# A nanobody against the sulfur carrier subunit of molybdopterin synthase

The target was the sulfur carrier subunit of molybdopterin synthase from Cyanophyceae. Its binding site joined a partly hydrophobic patch of strands and loops, the edge of a helix and the glycine-rich C-terminal tail.

Target sequence: MSAPLQITIKLFAIYQETYGTEVLHWQVAPGSTVMDVFQRILSEHPSLAEWQAVTRFGVNLEFVSPETVLQEGDEVVLIPPVSGG

Starting nanobody (VHH): EVQLVESGGGLVQAGGSLRLSCVASGITISNDLMAWYRQPPGNERDWVATIVLKMTLYADSVKGRFTVSRDNAKNTLYLQMNSLEPEDTATYYCWDDDHKIWGQGTLVTVSS

The predicted pose of the binder on its target:
């Protein structure tokens, strides 16, 4: 059996406000994608679904597609639009 | 005391360039989501650019002409504005989303 991956999720704007923290430390199954991480976020906080179409994703400081497969130690960033105020 | 102070605005002819600075005091901005906004005369404040970590995003109207950057050692956010057009005339504001504070704004006027 493969060991789970350890990843970090840095939260900003609405994601930070919703979770009440700046960072999540998660374990995910090998082969998990950025979209799998986002789907778990939506399952925990369904109100965030309205932001899905406008959220950009980063892994290790690079913009990535949601289909990107995660690796051990990856840093995932969710970047929503910033409305100001 | 905590504040963001913009500078570098002024009058410039179309096609010219300006670099805006936003100096932070009382907070450290190195890990914050920071953004530039602008308010054209008589209009609403519009988003211009965002920087988070080392990743940057731009409004379509400025893409390719404007560059946002951050110097963590100087605790300063920059906006390099090239190929300026009269439509870029506005008061420019910096925003720190993590601390929820605005700067006072700096006026940019682009003459034709």
């Amino acid at each position: 059996m493969s060991a789970p991956l350890q990843i970090t999720i840095k939260l900003f704007a609405i994601y930070q406000e919703t979770y009440g923290t700046e960072v999540l430390h998660w374990q995910v199954a090998p082969g998990s994608t950025v979209m799998d991480v986002f789907q778990r976020i939506l399952s925990e906080h369904p109100s965030l679904a309205e932001w899905q179409a406008v959220t950009r994703f980063g892994v290790n400081l690079e913009f990535v597609s949601p289909e990107t497969v995660l690796q051990e130690g990856d840093e995932v960033v969710l970047i929503p639009p910033v409305s100001g105020g | 005391e905590v504040q963001l102070v913009e500078s570098g605005g002024g009058l410039v002819q179309a096609g010219g360039s300006l670099r805006l600075s936003c100096v932070a005091s009382g907070i450290t901005i190195s890990n914050d989501l920071m953004a530039w906004y602008r308010q054209p005369p008589g209009n609403e404040r519009d988003w211009v650019a965002t920087i988070v970590l080392k990743m940057t995003l731009y409004a379509d109207s400025v893409k390719g002409r404007f560059t946002v950057s951050r110097d963590n050692a100087k605790n300063t956010l920059y906006l390099q504005m090239n190929s300026l057009e009269p439509e870029d005339t506005a008061t420019y504001y910096c925003w720190d989303d993590d601390h929820k504070i605005w700067g006072q704004g700096t006026l940019v006027t682009v003459s034709s």

Residues were numbered sequentially along each chain, not by an antibody scheme. On the target, the patch included F12, L61, F63, V77 and I79, the tail ran from P80 to G85, and Q16, E17 and E22 formed a polar margin.

All structures and outcomes here came from computed models of the interface, not from measurement. Each design made one change to the parent, the best design up to that point.

1. The first design changed L to M at position 33 in CDR1, where leucine lay against target F12 and V82. Predicted binding improved, and this design became the parent. Methionine kept both contacts and reached target P80, perhaps because its flexible chain followed the tail more closely. Binder A35 now met V82, and binder D97 left A13 and hydrogen-bonded to S83, although binder Y37 lost its bond to the V82 backbone.

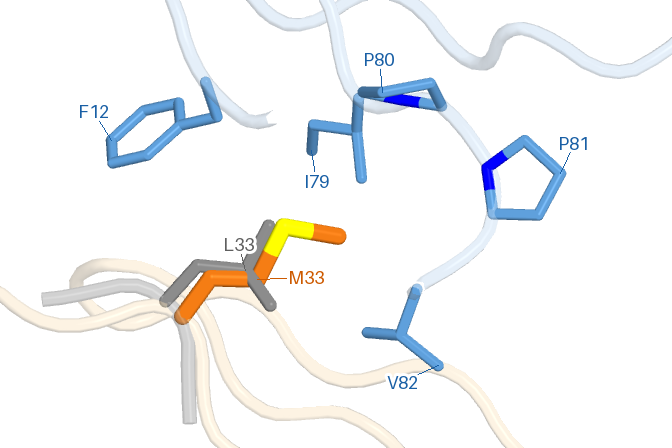
L to M at position 33, with the old side chain gray, the new one orange, and target F12, P80, V82 and their neighbors blue. The close-ups each come from a single predicted structure, whose polar contacts are dashed; the text counts only contacts that most of the models share.

2. N was changed to D at position 31 in CDR1, where asparagine only grazed target F12. In the model, the change appeared neutral, and the parent stayed. Aspartate made the same glancing contact, probably too peripheral for its charge to matter.

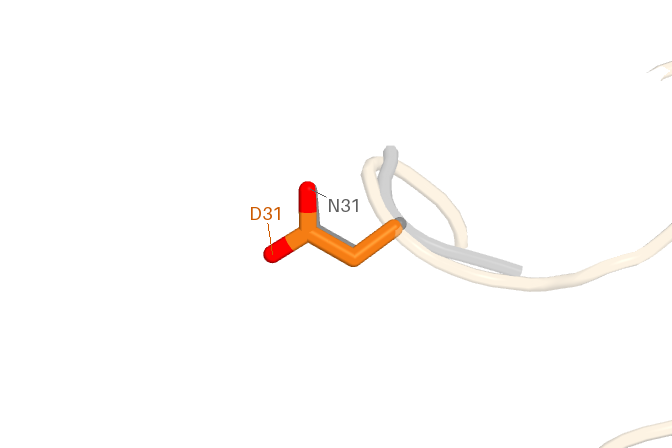
N to D at position 31, with no target residue near enough to be drawn.

3. T was changed to P at position 50 in CDR2, where threonine lightly brushed target V82. With proline, the modelled complex seemed far more loosely bound, and the change was dropped. No reliable binding arrangement emerged. Proline restricts the backbone and lacks an amide hydrogen, so it may have distorted the base of CDR2.

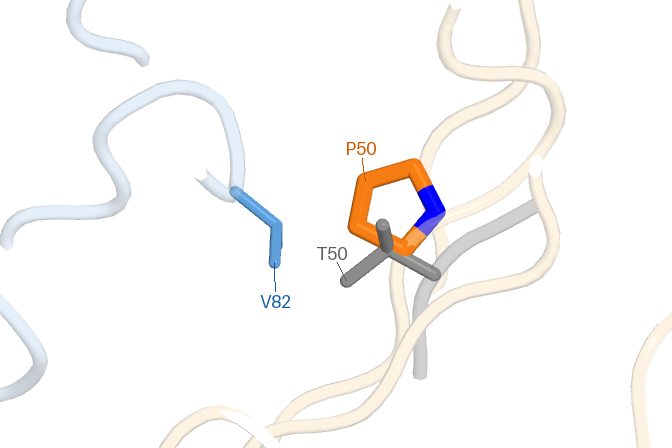
T to P at position 50, beside target V82.

4. L was changed to D at position 53 in CDR2, where leucine nestled among target K10, F12, L61 and V77. Predicted binding suffered greatly, and the parent was kept. Aspartate held only L61 of these, and several binder contacts with the tail vanished, despite gains at target I79 and A13. A short, charged group probably could not cover this largely nonpolar surface.

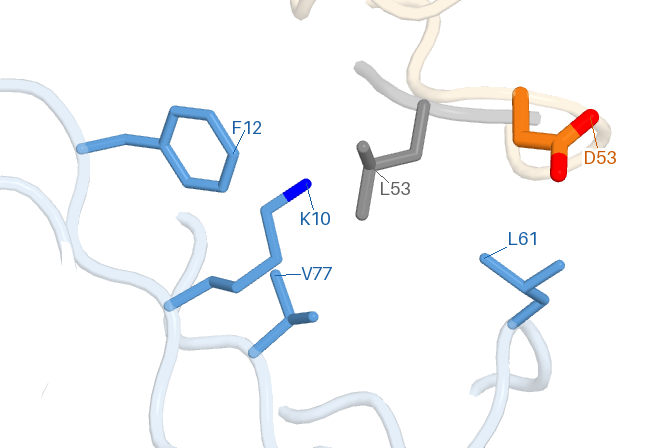
L to D at position 53, among target K10, F12, L61 and V77.

5. K was changed to R at position 54 in CDR2, where lysine rested on target L61. By calculation, the change appeared to make little difference, and it was not retained. Arginine only skimmed L61, which suggested that this contact contributed little.

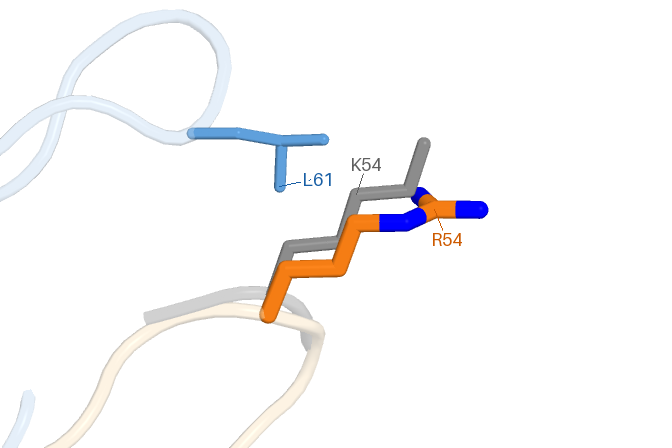
K to R at position 54, beside target L61.

6. M was changed to R at position 55 in CDR2, where methionine lay across target G58, L61, F63 and I79. With arginine, the complex was predicted to be much more loosely bound, and methionine stayed. The binder could not be placed with confidence. The likely difficulty was burying a large charged group among hydrophobic residues, near the target's own R56.

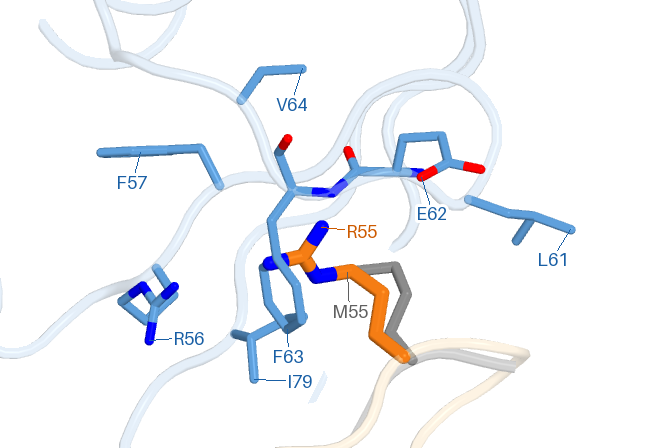
M to R at position 55, laid onto the parent's pose, with target R56, L61, F63 and I79.

7. L was changed to E at position 53, again replacing the leucine that touched target K10, F12, L61 and V77. Computed binding suffered badly, and the change was discarded. Glutamate kept K10 and L61 and formed a salt bridge with the former, but lost F12 and V77 and approached the like charge of target E75. As with aspartate, lost hydrophobic contact seemed decisive, and an ion pair did not repay it.

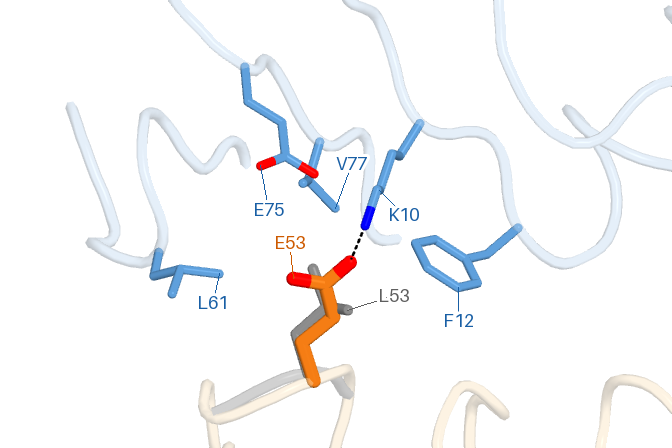
L to E at position 53, among target K10, F12, L61, E75 and V77.

8. M was changed to V at position 55, where methionine spanned target G58, L61, F63 and I79. In the prediction, this appeared to compromise binding severely, and the parent stood. No dependable pose was found. Nonpolar character alone was apparently insufficient, perhaps because short, branched valine lacked methionine's reach.

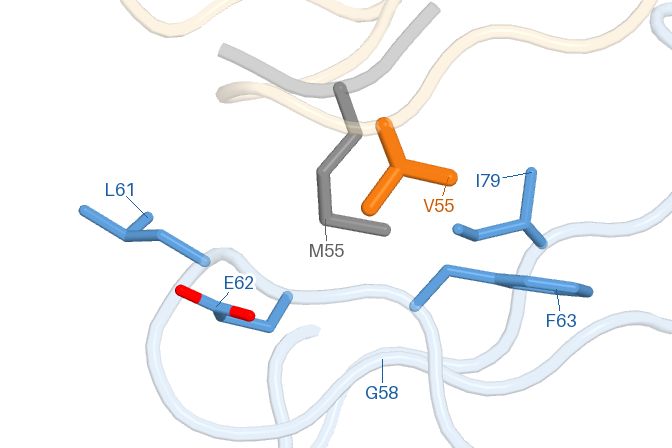
M to V at position 55, with target G58, L61, F63 and I79.

9. V was changed to L at position 52 in CDR2, where valine sat against target F12 and I79. With leucine, the modelled complex seemed far less tightly bound, and valine was kept. The binding geometry became uncertain, possibly because the space could not admit an extra carbon and different branching.

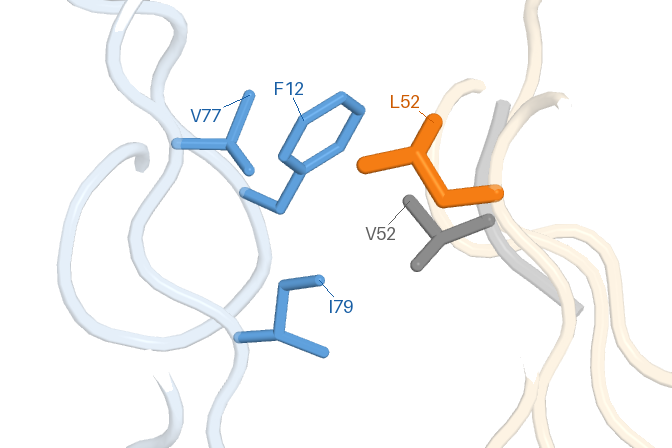
V to L at position 52, near target F12, V77 and I79.

10. W was changed to Q at position 95 in CDR3, where tryptophan lay along target G84 and G85. Predicted binding suffered, and the change was not kept. Glutamine found no lasting target contact, and binder D97 lost its hydrogen bonds to target S83. The broad indole ring had probably given the glycine backbone a surface to rest on.

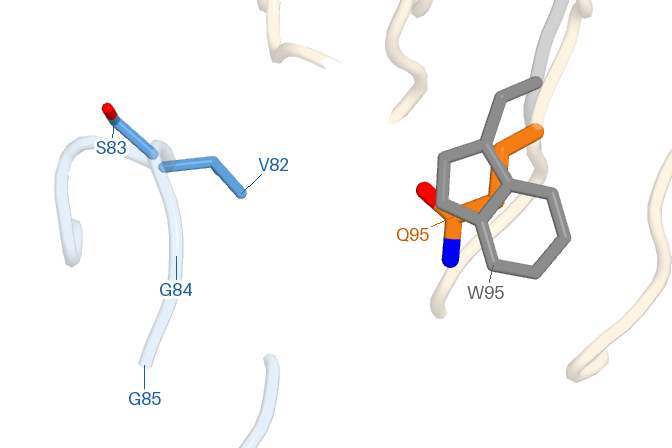
W to Q at position 95, beside target V82 to G85.

11. M was changed to F at position 33, where methionine touched target F12, P80 and V82. In the model, the change appeared to compromise binding, and methionine remained. Phenylalanine added contacts with target A13 and I79, but hydrogen bonds from binder D97 to the S83 backbone and from binder K100 to S83 disappeared. The rigid ring may have shifted the tail, costing more than the added contacts returned.

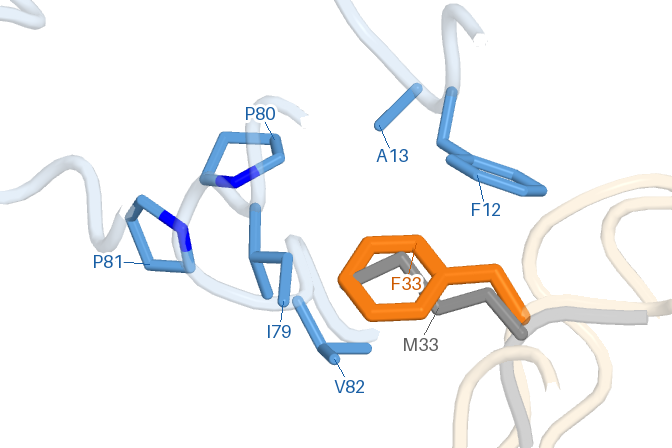
M to F at position 33, with target F12, A13 and I79 to V82.

12. W was changed to N at position 95, replacing the ring beside target G84 and G85. With asparagine, the computed complex seemed more loosely bound, and the parent was unchanged. The small amide made no persistent contact, while binder D97 and K100 both lost interactions with the tail. Support at this position thus appeared to help neighboring contacts too.

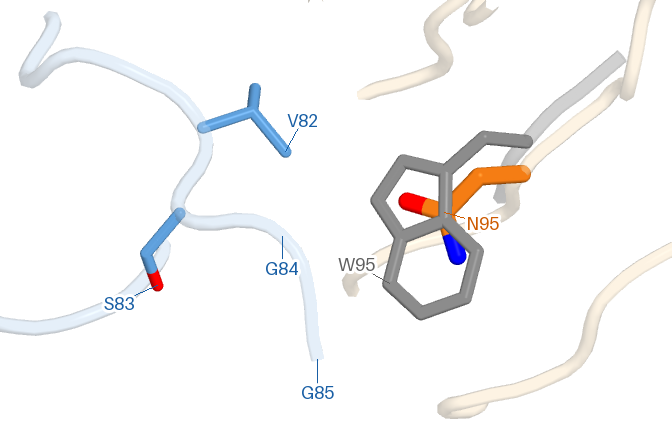
W to N at position 95, beside target V82 to G85.

13. K was changed to Y at position 100 in CDR3, where lysine formed a salt bridge with target E17 and a hydrogen bond with S83. Predicted binding was essentially unaffected, and lysine stayed. Tyrosine hydrogen-bonded to E17 instead, suggesting that a neutral polar partner could serve about as well.

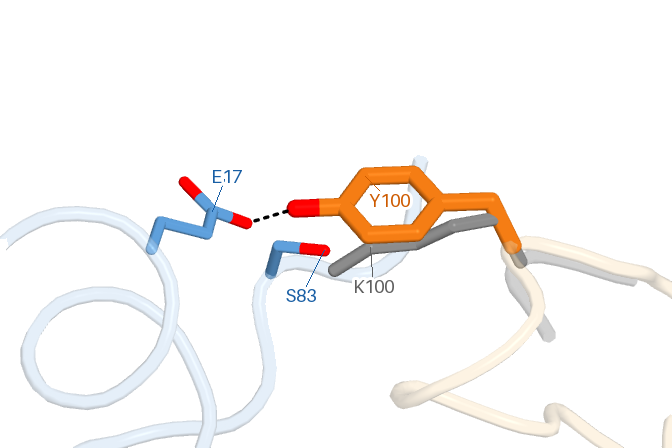
K to Y at position 100, with target E17 and S83.

14. W was changed to H at position 95, where the indole met target G84 and G85. By calculation, this appeared to weaken binding, and tryptophan was retained. Histidine merely brushed target S83, and binder Y37 and W102 lost their packing against G84, although W102 picked up G85. A smaller aromatic ring seemed unable to replace the indole surface.

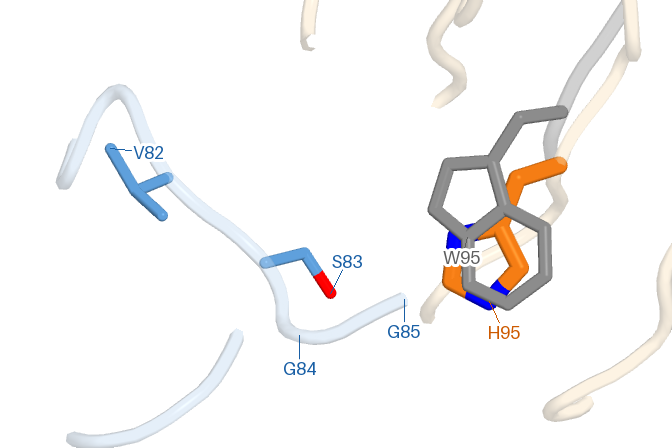
W to H at position 95, beside target V82 to G85.

15. V was changed to T at position 52, where valine contacted target F12 and I79. With threonine, the predicted complex seemed far more loosely bound, and the change was dropped. No trustworthy placement resulted. Because threonine nearly matches valine in shape, the likely cost was a hydroxyl group in nonpolar surroundings.

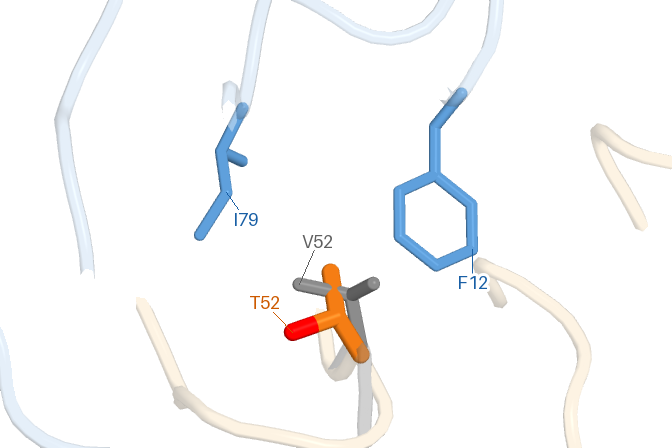
V to T at position 52, laid onto the parent's pose, with target F12 and I79.

16. V was changed to M at position 52, at the same contact with target F12 and I79. Modelled binding suffered greatly, and valine again remained. The pose was too uncertain to yield contacts. Together with leucine and threonine, methionine implied that this position needed both compactness and nonpolar character.

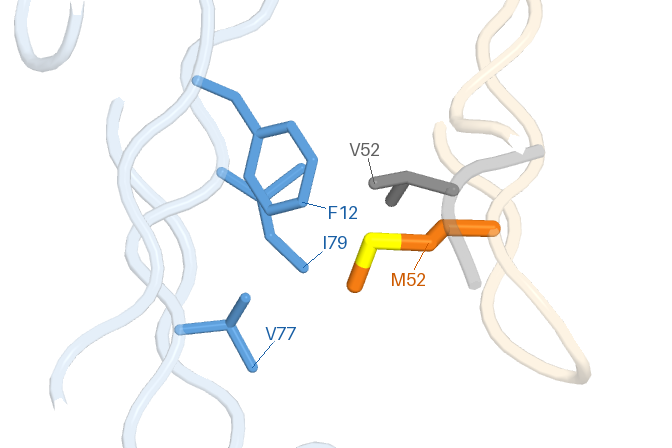
V to M at position 52, near target F12, V77 and I79.

17. D was changed to R at position 98 in CDR3, where aspartate made only faint contact with target F12 and Q16. In the prediction, the change appeared to boost binding, and this design became the parent. Arginine formed a salt bridge with target E22. Binder W95 gained contact with V82 and binder D97 with A13, although some hydrogen bonding to target S83 was lost. Reversing the charge probably suited this acidic margin.

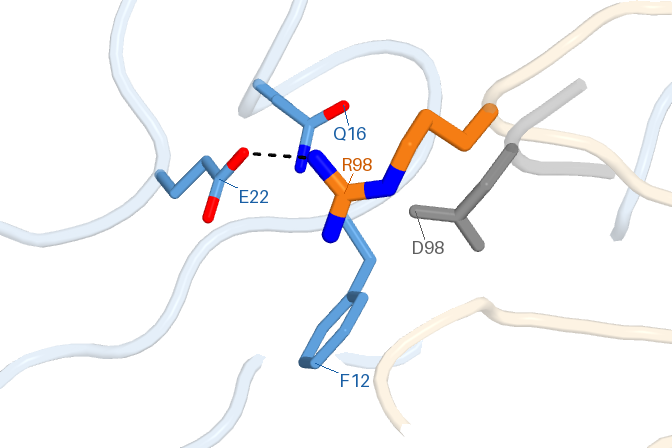
D to R at position 98, with target F12, Q16 and E22.

18. R was changed to Q at position 98, where arginine paired with target E22. With glutamine, the modelled complex seemed about as tightly bound, and arginine stayed. Glutamine hydrogen-bonded to target Q16 and made no salt bridge. The preceding gain may therefore have owed more to removing aspartate than to adding a positive charge.

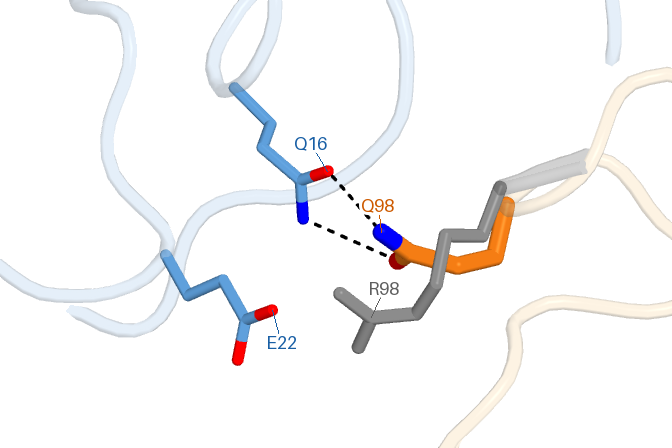
R to Q at position 98, with target Q16 and E22.

19. D was changed to E at position 97 in CDR3, where aspartate touched target A13 and V82 near the like charge of E17. Predicted binding improved, and the change was kept. Glutamate preserved those contacts and hydrogen-bonded to both the side chain and backbone of target S83, while binder K100 regained its own bond to S83. The extra methylene probably supplied the necessary reach, even though E17 remained close.

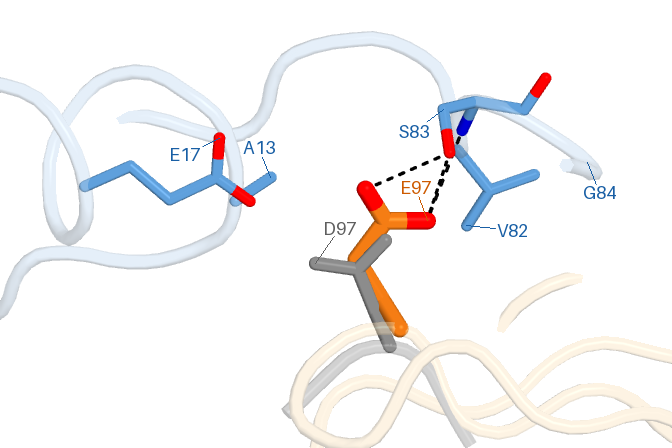
D to E at position 97, with target A13, E17 and V82 to G84.

The best design overall was design 19, which combined L to M at position 33, D to E at position 97 and D to R at position 98. Its predicted binding was far better than that of the starting nanobody, and its interface was modelled with confidence.

Final sequence: EVQLVESGGGLVQAGGSLRLSCVASGITISNDMMAWYRQPPGNERDWVATIVLKMTLYADSVKGRFTVSRDNAKNTLYLQMNSLEPEDTATYYCWDERHKIWGQGTLVTVSS

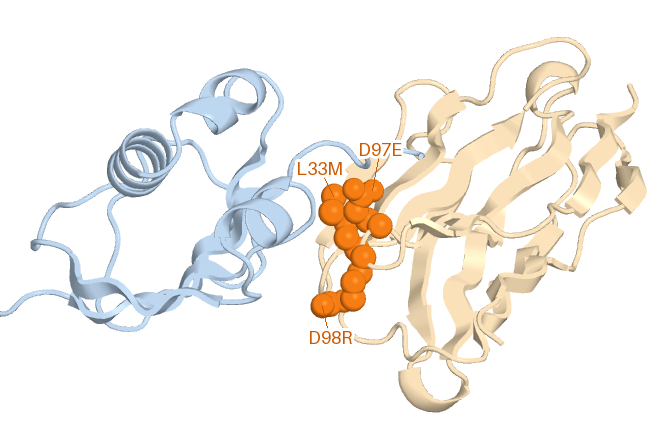
The whole final complex, with the target pale blue, the binder pale orange and the side chains that differ from the start as orange spheres.

Against this target, the predictions favored a closely fitted hydrophobic CDR2. Compact binder V52 met target F12 and I79, binder L53 covered F12, L61 and V77, and the long binder M55 spanned L61, F63 and I79. The target's tail was best held by a broad ring at binder position 95, a flexible nonpolar chain at 33, and a glutamate at 97 long enough to engage S83. At the acidic margin, binder positions 98 and 100 accepted either positive or neutral polar side chains, while conservative changes at 31 and 54 mattered little.

The predictions disfavored acids at binder positions 53 and 98, a charged or shortened side chain at 55, added size or polarity at 52, proline at 50, phenylalanine at 33 and smaller residues at 95. They favored preserving the hydrophobic fit and the hold on the tail over gaining a salt bridge or extra contacts at their expense.